An arginine stands on one strand of the target, a TonB C-terminal domain-containing protein from unclassified Acidobacteriota, with hydrophobic side chains on the strands nearby. The binder is a nanobody, numbered sequentially along its chain. All structures and outcomes here are computed, not measured, and real binding may differ.

The target, possibly one domain of the protein: MATVTPRYPPLARDSGIVLIEVRVDTGGGVADAKVIRSARPFDKPALDAARRWTFRPARVRGTSVVTLAYIAFAFRQPVTVIPRSGSE

The starting nanobody: EVQLVESGGGLVQPGGSLRLSCAASGVTYPVFLSGWFRQAPGKGREFVATHARIDGEARTNYADSVKGRFTISRDNAGNSVYLQMNSLRAEDTAVYYCLFIVLRGPSIEEQDNYWGQGTQVTVSS

The two are predicted to dock like this:
Amino acid sequence: MATVTPRYPPLARDSGIVLIEVRVDTGGGVADAKVIRSARPFDKPALDAARRWTFRPARVRGTSVVTLAYIAFAFRQPVTVIPRSGSE
Amino acid sequence: EVQLVESGGGLVQPGGSLRLSCAASGVTYPVFLSGWFRQAPGKGREFVATHARIDGEARTNYADSVKGRFTISRDNAGNSVYLQMNSLRAEDTAVYYCLFIVLRGPSIEEQDNYWGQGTQVTVSS
């Protein structure tokens, strides 16, 4: 299973939670992705990230099957250590 | 070890009310998002409502078909989520499932889905 972190949109000033439903194919890749819970402007970066996730394939009696999974993405402005004083 | 137990389902007449509860046990990591889905016979699982917190603020969302009639709430001191269902209609008949998305570590991307076994809601005269 591999995950991809969505990009925080550069002009966004808010936080949000996007819930994505993904259809995981028999190879563990994302065959389809759908927004279940929307949070503008975060839907597009969430979908872009979700499509690049990989999963361990689900198995029923040893046979790989298609399944659904749900990914919650939290978007918060990055908190970084930047000189706040504006010293020049 | 995470187990979710739904309760509060049953048979009710159209226009009636029910309150569903979902209690989680064995949770050792924060519950990031909780919600309700439903599945009517012969249909796919359908989103109903979600509740999550971000920056100390609760964020709720509802399917259009239930807005104004259903209210999701959560006990932040405990790992329980509720669904108050008012003005019930025959089309609300389904098995209702709770979903918890629980973080497994410091990154939000390290998460697991947990589902309850379901509780039957039947709206019939």

That arginine is target R37, which the binder meets with T50, R59 and N61. CDR2 also reaches target S15 and R76, while CDR3 runs along target Y70 to A72 and out to W53. Each variant is built on, and compared with, the best so far, the working design.

E109L appears to have no effect on predicted binding. The CDR3 glutamate lies against target T3, T5 and W53, and leucine keeps these neighbours while adding target F73. The patch seems to accept either side chain, and the starting design stays.

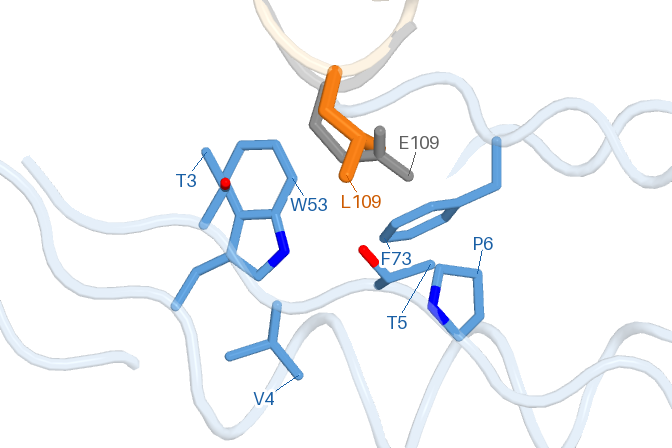
E109L beside target T3, T5, W53 and F73, with the old side chain gray, the new one orange and the target blue. Dashes in these pictures mark polar contacts in a single prediction; the text goes by what most predictions agree on, which may be fewer bonds.

The L33Y+I54Y variant's predicted affinity decreases. In CDR1, tyrosine presses on target I17, L19 and A72, which leucine only grazes. In CDR2, Y54 hydrogen-bonds to target R76 but leaves target S15 and G16, and binder R59 loses its bond to the S15 backbone. Either ring may be too bulky, and neither is kept.

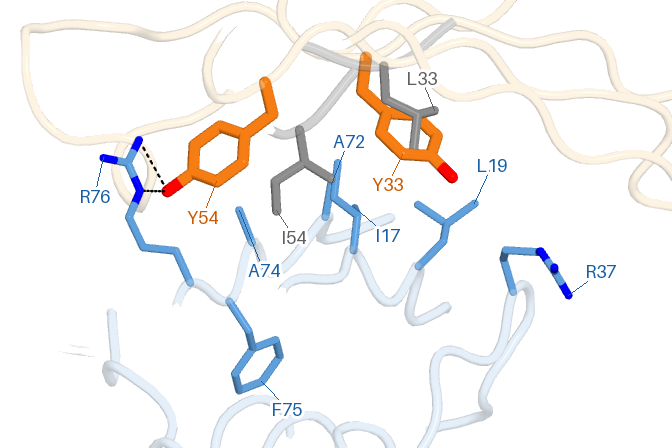
L33Y+I54Y among target I17, L19, A72, A74 and R76.

Grafting R59V onto the working design loosens its modelled grip. The CDR2 arginine hydrogen-bonds to target S15, rests on target I17 and bonds through its backbone to target R37. The variant cannot be placed reliably, but a short, apolar valine presumably lacks the reach and chemistry for this spot.

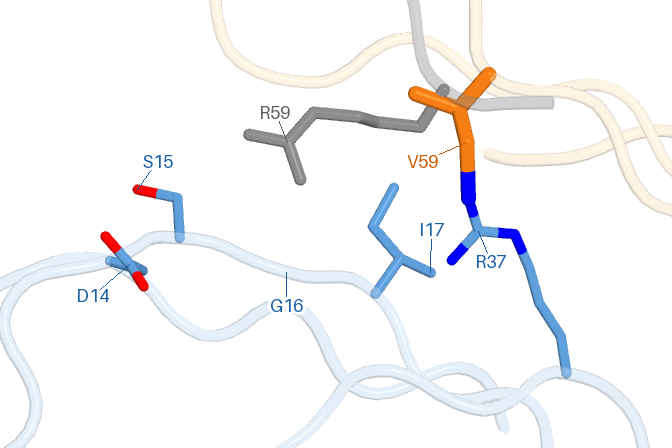
R59V near target S15, G16, I17 and R37.

L33K appears to impair predicted binding severely, leaving no trustworthy arrangement of the complex. Leucine sits at the edge of target I17, L19 and A72. A charge among these apolar groups, with target R37 nearby, is probably costly.

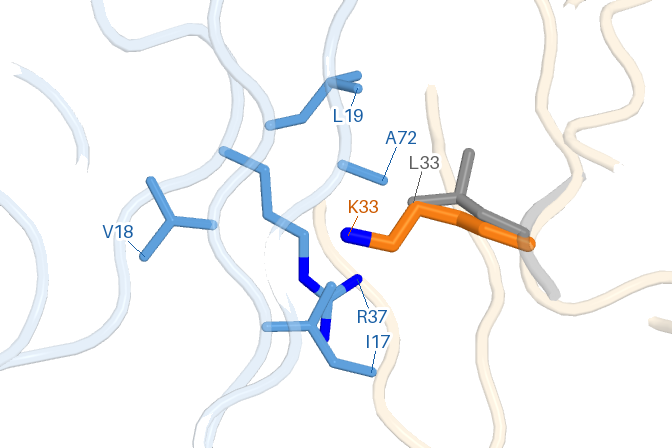
L33K laid onto the earlier design's pose, near target I17, L19, R37 and A72.

The L33P+R59N variant's computed affinity falls sharply, and its position on the target is uncertain. Proline may distort the backbone at 33, and asparagine is probably too short to reproduce the arginine's bonds to target S15. Their effects cannot be separated.

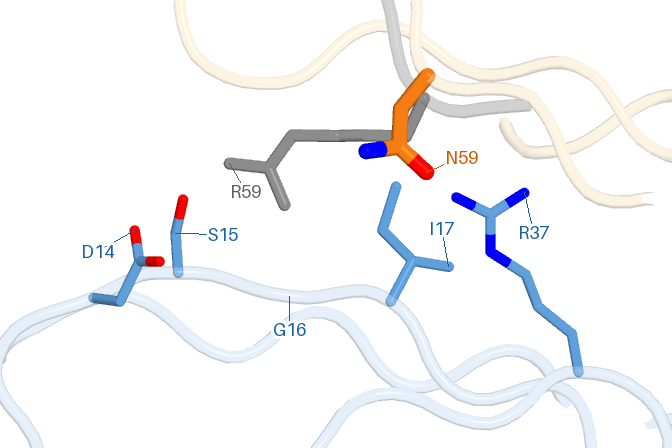
R59N laid onto the earlier design's pose, near target S15, I17 and R37.

Grafting S107N+E109L onto the working design improves its predicted grip. L109 again adds target F73, while binder Q111 slips off target I71. Since E109L alone is neutral, S107N seems to matter, by itself or with the leucine. Neither residue at 107 holds the target steadily, so the contacts leave the gain unexplained. Both replacements are carried forward.

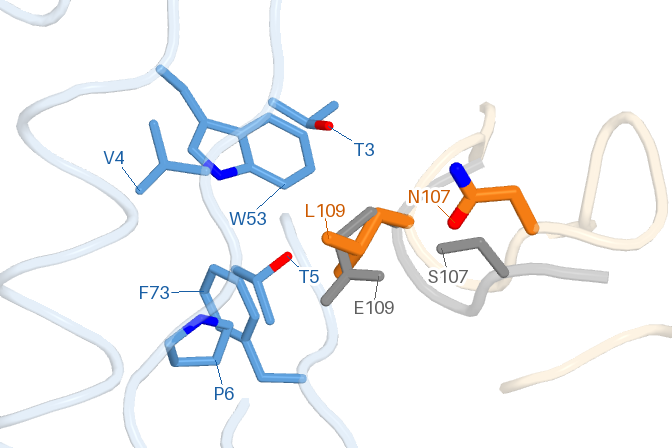
S107N+E109L with target T3, T5, W53 and F73.

I101R+N113Q appears to impair modelled binding greatly, and no dependable complex emerges. Both original CDR3 residues lean on target Y70, and N113 also hydrogen-bonds to its backbone. Arginine brings charge to an apolar contact, and the longer glutamine may misplace the amide. Either could be responsible.

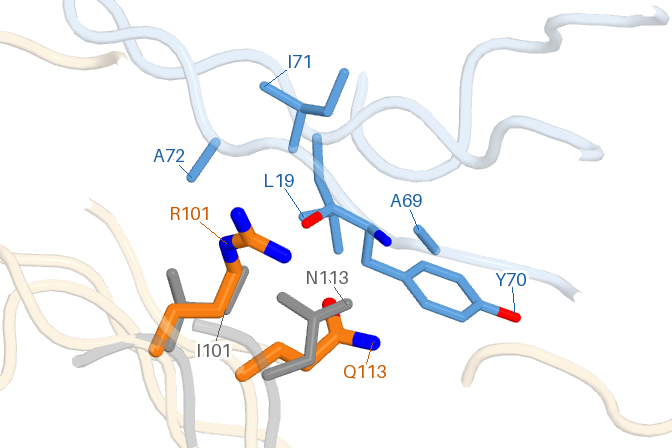
I101R+N113Q laid onto the earlier design's pose, near target Y70, I71 and A72.

The E110H variant's predicted affinity is maintained. This CDR3 glutamate has no steady partner, and histidine merely brushes target T3, so the position looks peripheral. Binder R59 loses its backbone bond to target R37 without evident cost. The working design keeps E110.

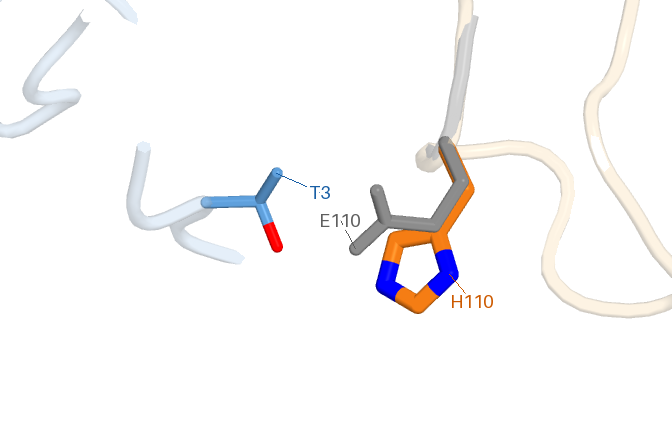
E110H beside target T3.

Grafting F32P onto the working design tightens its computed grip. The CDR1 phenylalanine covers target I17, A72 and A74, whereas proline only skims I17. However, binder I108 now settles on target A74, and binder Q111 returns to target I71. Removing the ring may let CDR3 seat better, or proline may stiffen CDR1. P32 is retained.

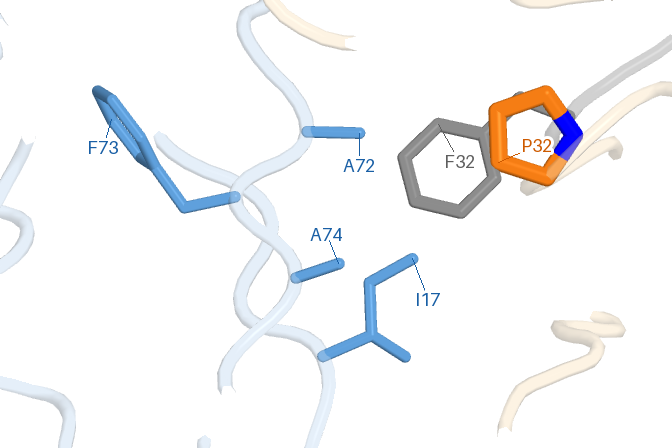
F32P near target I17, A72 and A74.

I108E appears to improve predicted binding. The CDR3 residue trades its apolar contact with target A74 for a salt bridge to target R76, and binder I54 picks up A74. An acid beside that arginine, with the alanine still covered, plausibly accounts for the gain. E108 joins the working design.

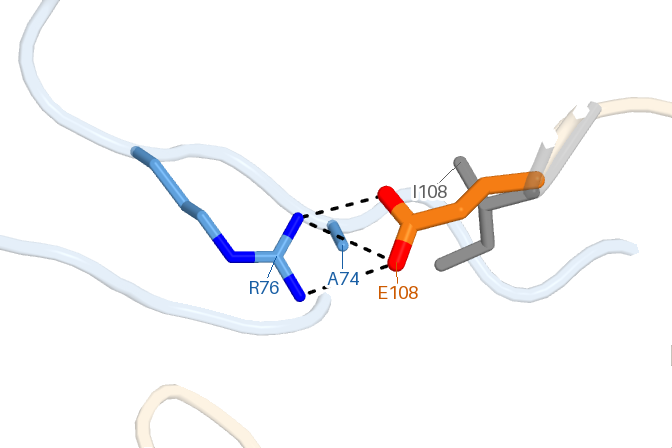
I108E with target A74 and R76.

The Y29G+T50D variant's modelled affinity increases. T50 by now only rests against target R37, and aspartate adds a salt bridge. Binder A52 also closes on R37, and binder N61 bonds to the backbone of target I36, though binder F37 leaves I36. The charge pair is an attractive explanation, but G29, which like Y29 has no steady contact, could contribute through the shape of CDR1. Both are kept.

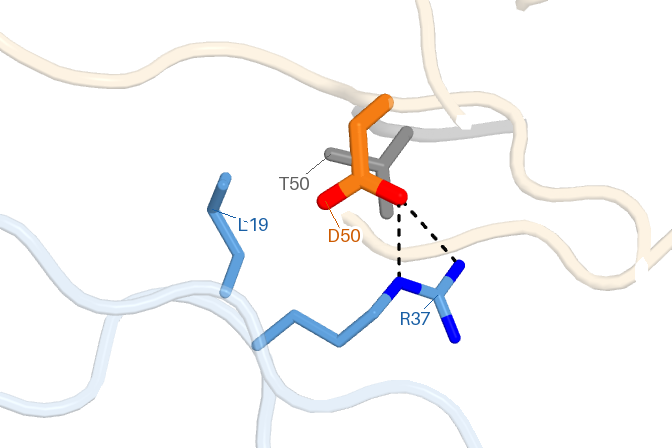
T50D, from the Y29G+T50D variant, beside target L19 and R37.

Grafting D50Q+E108T onto the working design greatly loosens its predicted grip. Q50 still touches target R37 but without the salt bridge, and T108 lets go of target R76. Binder A52 and R59 lose their links to R37, as does binder N61 to target I36. New contacts from binder L33 and F47 do not compensate. This supports the value of the acids without ranking them.

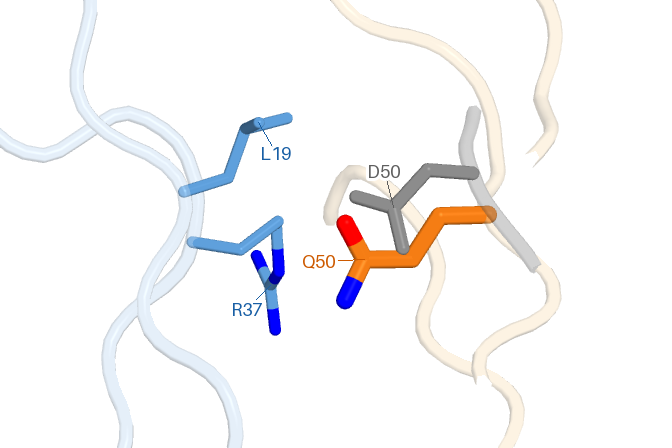
D50Q beside target L19 and R37.

L33A+N113M appears to impair computed binding badly, and the model cannot settle on a complex. L33 now rests on target L19, which alanine would probably fail to reach. Methionine has no amide to offer the target Y70 backbone. Either loss might suffice.

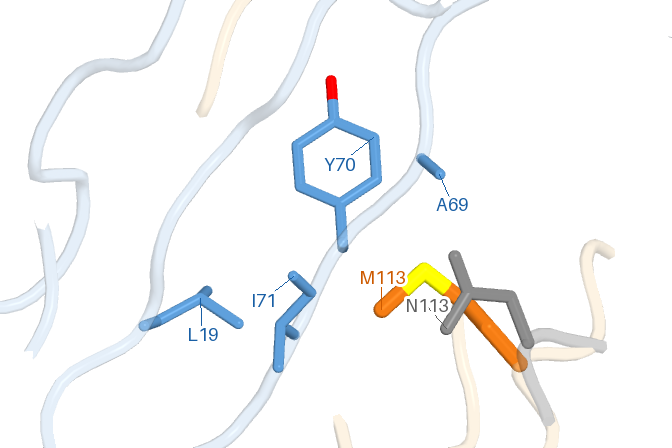
N113M laid onto the earlier design's pose, near target L19, Y70 and I71.

The R53F variant's predicted affinity is essentially unchanged. Both side chains only graze target I17, although binder A52 drifts off target R37. This CDR2 position seems to contribute little, and R53 stays.

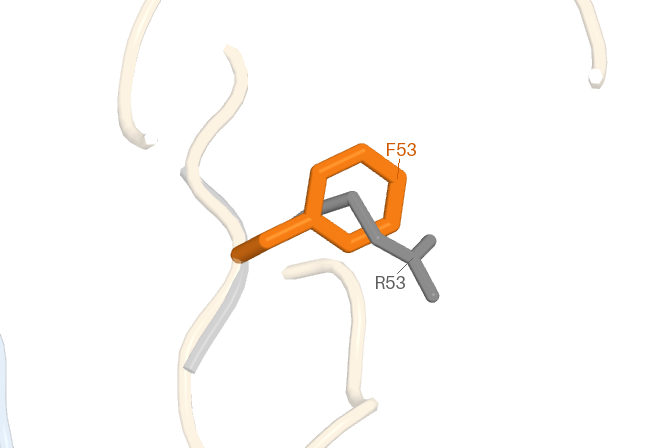
R53F, with no target residue close enough to be drawn.

Grafting I54L onto the working design leaves its modelled grip about the same. Leucine keeps target S15, G16 and R76 but gives up target I17 and A74. Binder D55 loses its bond to S15, and binder D50 and A52 sit less snugly against target R37. A similar aliphatic shape apparently suffices, but I54 remains.

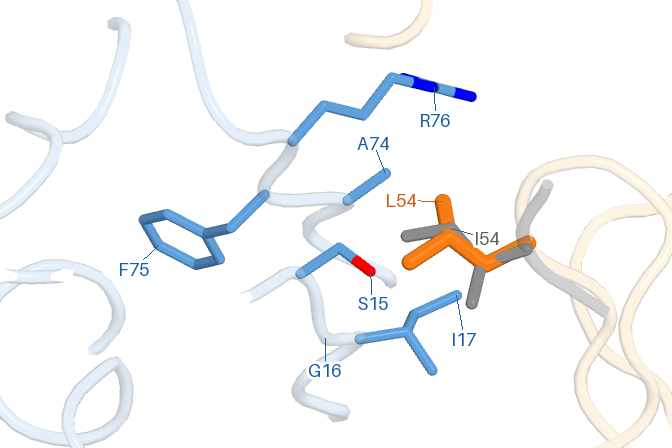
I54L among target S15, G16, I17, A74 and R76.

R53Y+R59K appears to have no effect on predicted binding. Y53 loses the faint touch on target I17. K59 keeps the backbone bond to target R37 but not the bond to target S15. Given the valine result, a long, basic side chain may matter more here than that particular bond. Neither replacement is adopted.

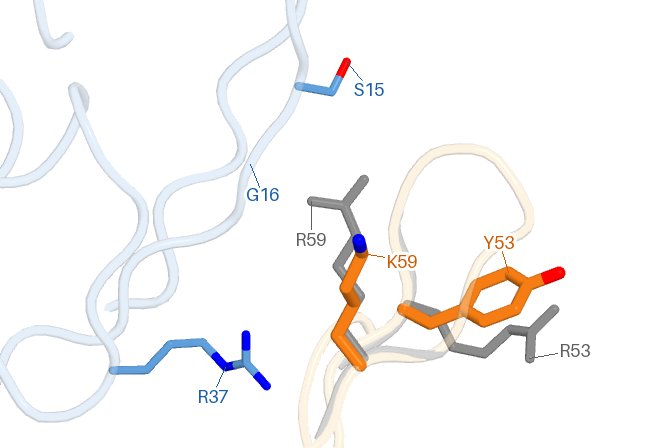
R53Y+R59K near target S15, G16 and R37.

The best design overall carries Y29G+F32P+T50D+S107N+I108E+E109L. It is predicted to bind far better than the start, with a confidently modelled interface.

Its sequence: EVQLVESGGGLVQPGGSLRLSCAASGVTGPVPLSGWFRQAPGKGREFVADHARIDGEARTNYADSVKGRFTISRDNAGNSVYLQMNSLRAEDTAVYYCLFIVLRGPNELEQDNYWGQGTQVTVSS

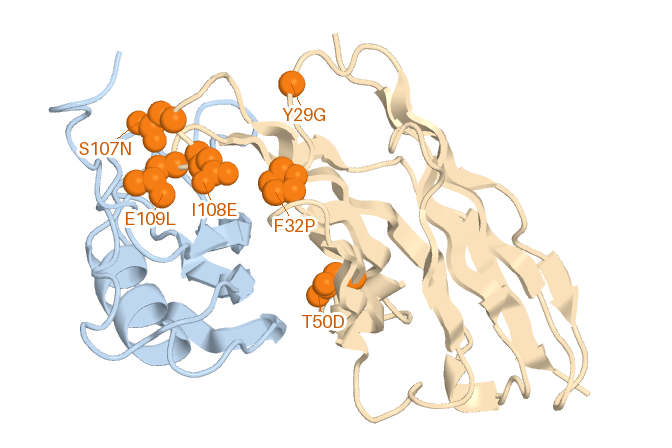
The final complex, with the target pale blue, the binder pale orange and side chains that differ from the start as orange spheres.

The predictions favor a binder that meets this target's arginines with acids and covers its strands with apolar side chains. Target R76 pairs with binder D55 and E108, the latter supported by a single replacement. Target R37 pairs with binder D50, though that evidence comes from double variants. Target Y70 is enclosed by binder F37, L99, I101 and W115, while the amides of binder N113 and Q111 sit where CDR3 bonds to the backbone of target Y70 and A72.

Elsewhere on the binder, the models favor leucine at 33, isoleucine or leucine at 54, arginine or lysine at 59, and proline over phenylalanine at 32. Positions 53, 109 and 110 tolerate the replacements tried. They disfavor lysine at 33, valine at 59 and removing the acids at 50 and 108 together. Every variant altering 33 or 113 fares worse, although only L33K isolates the cause.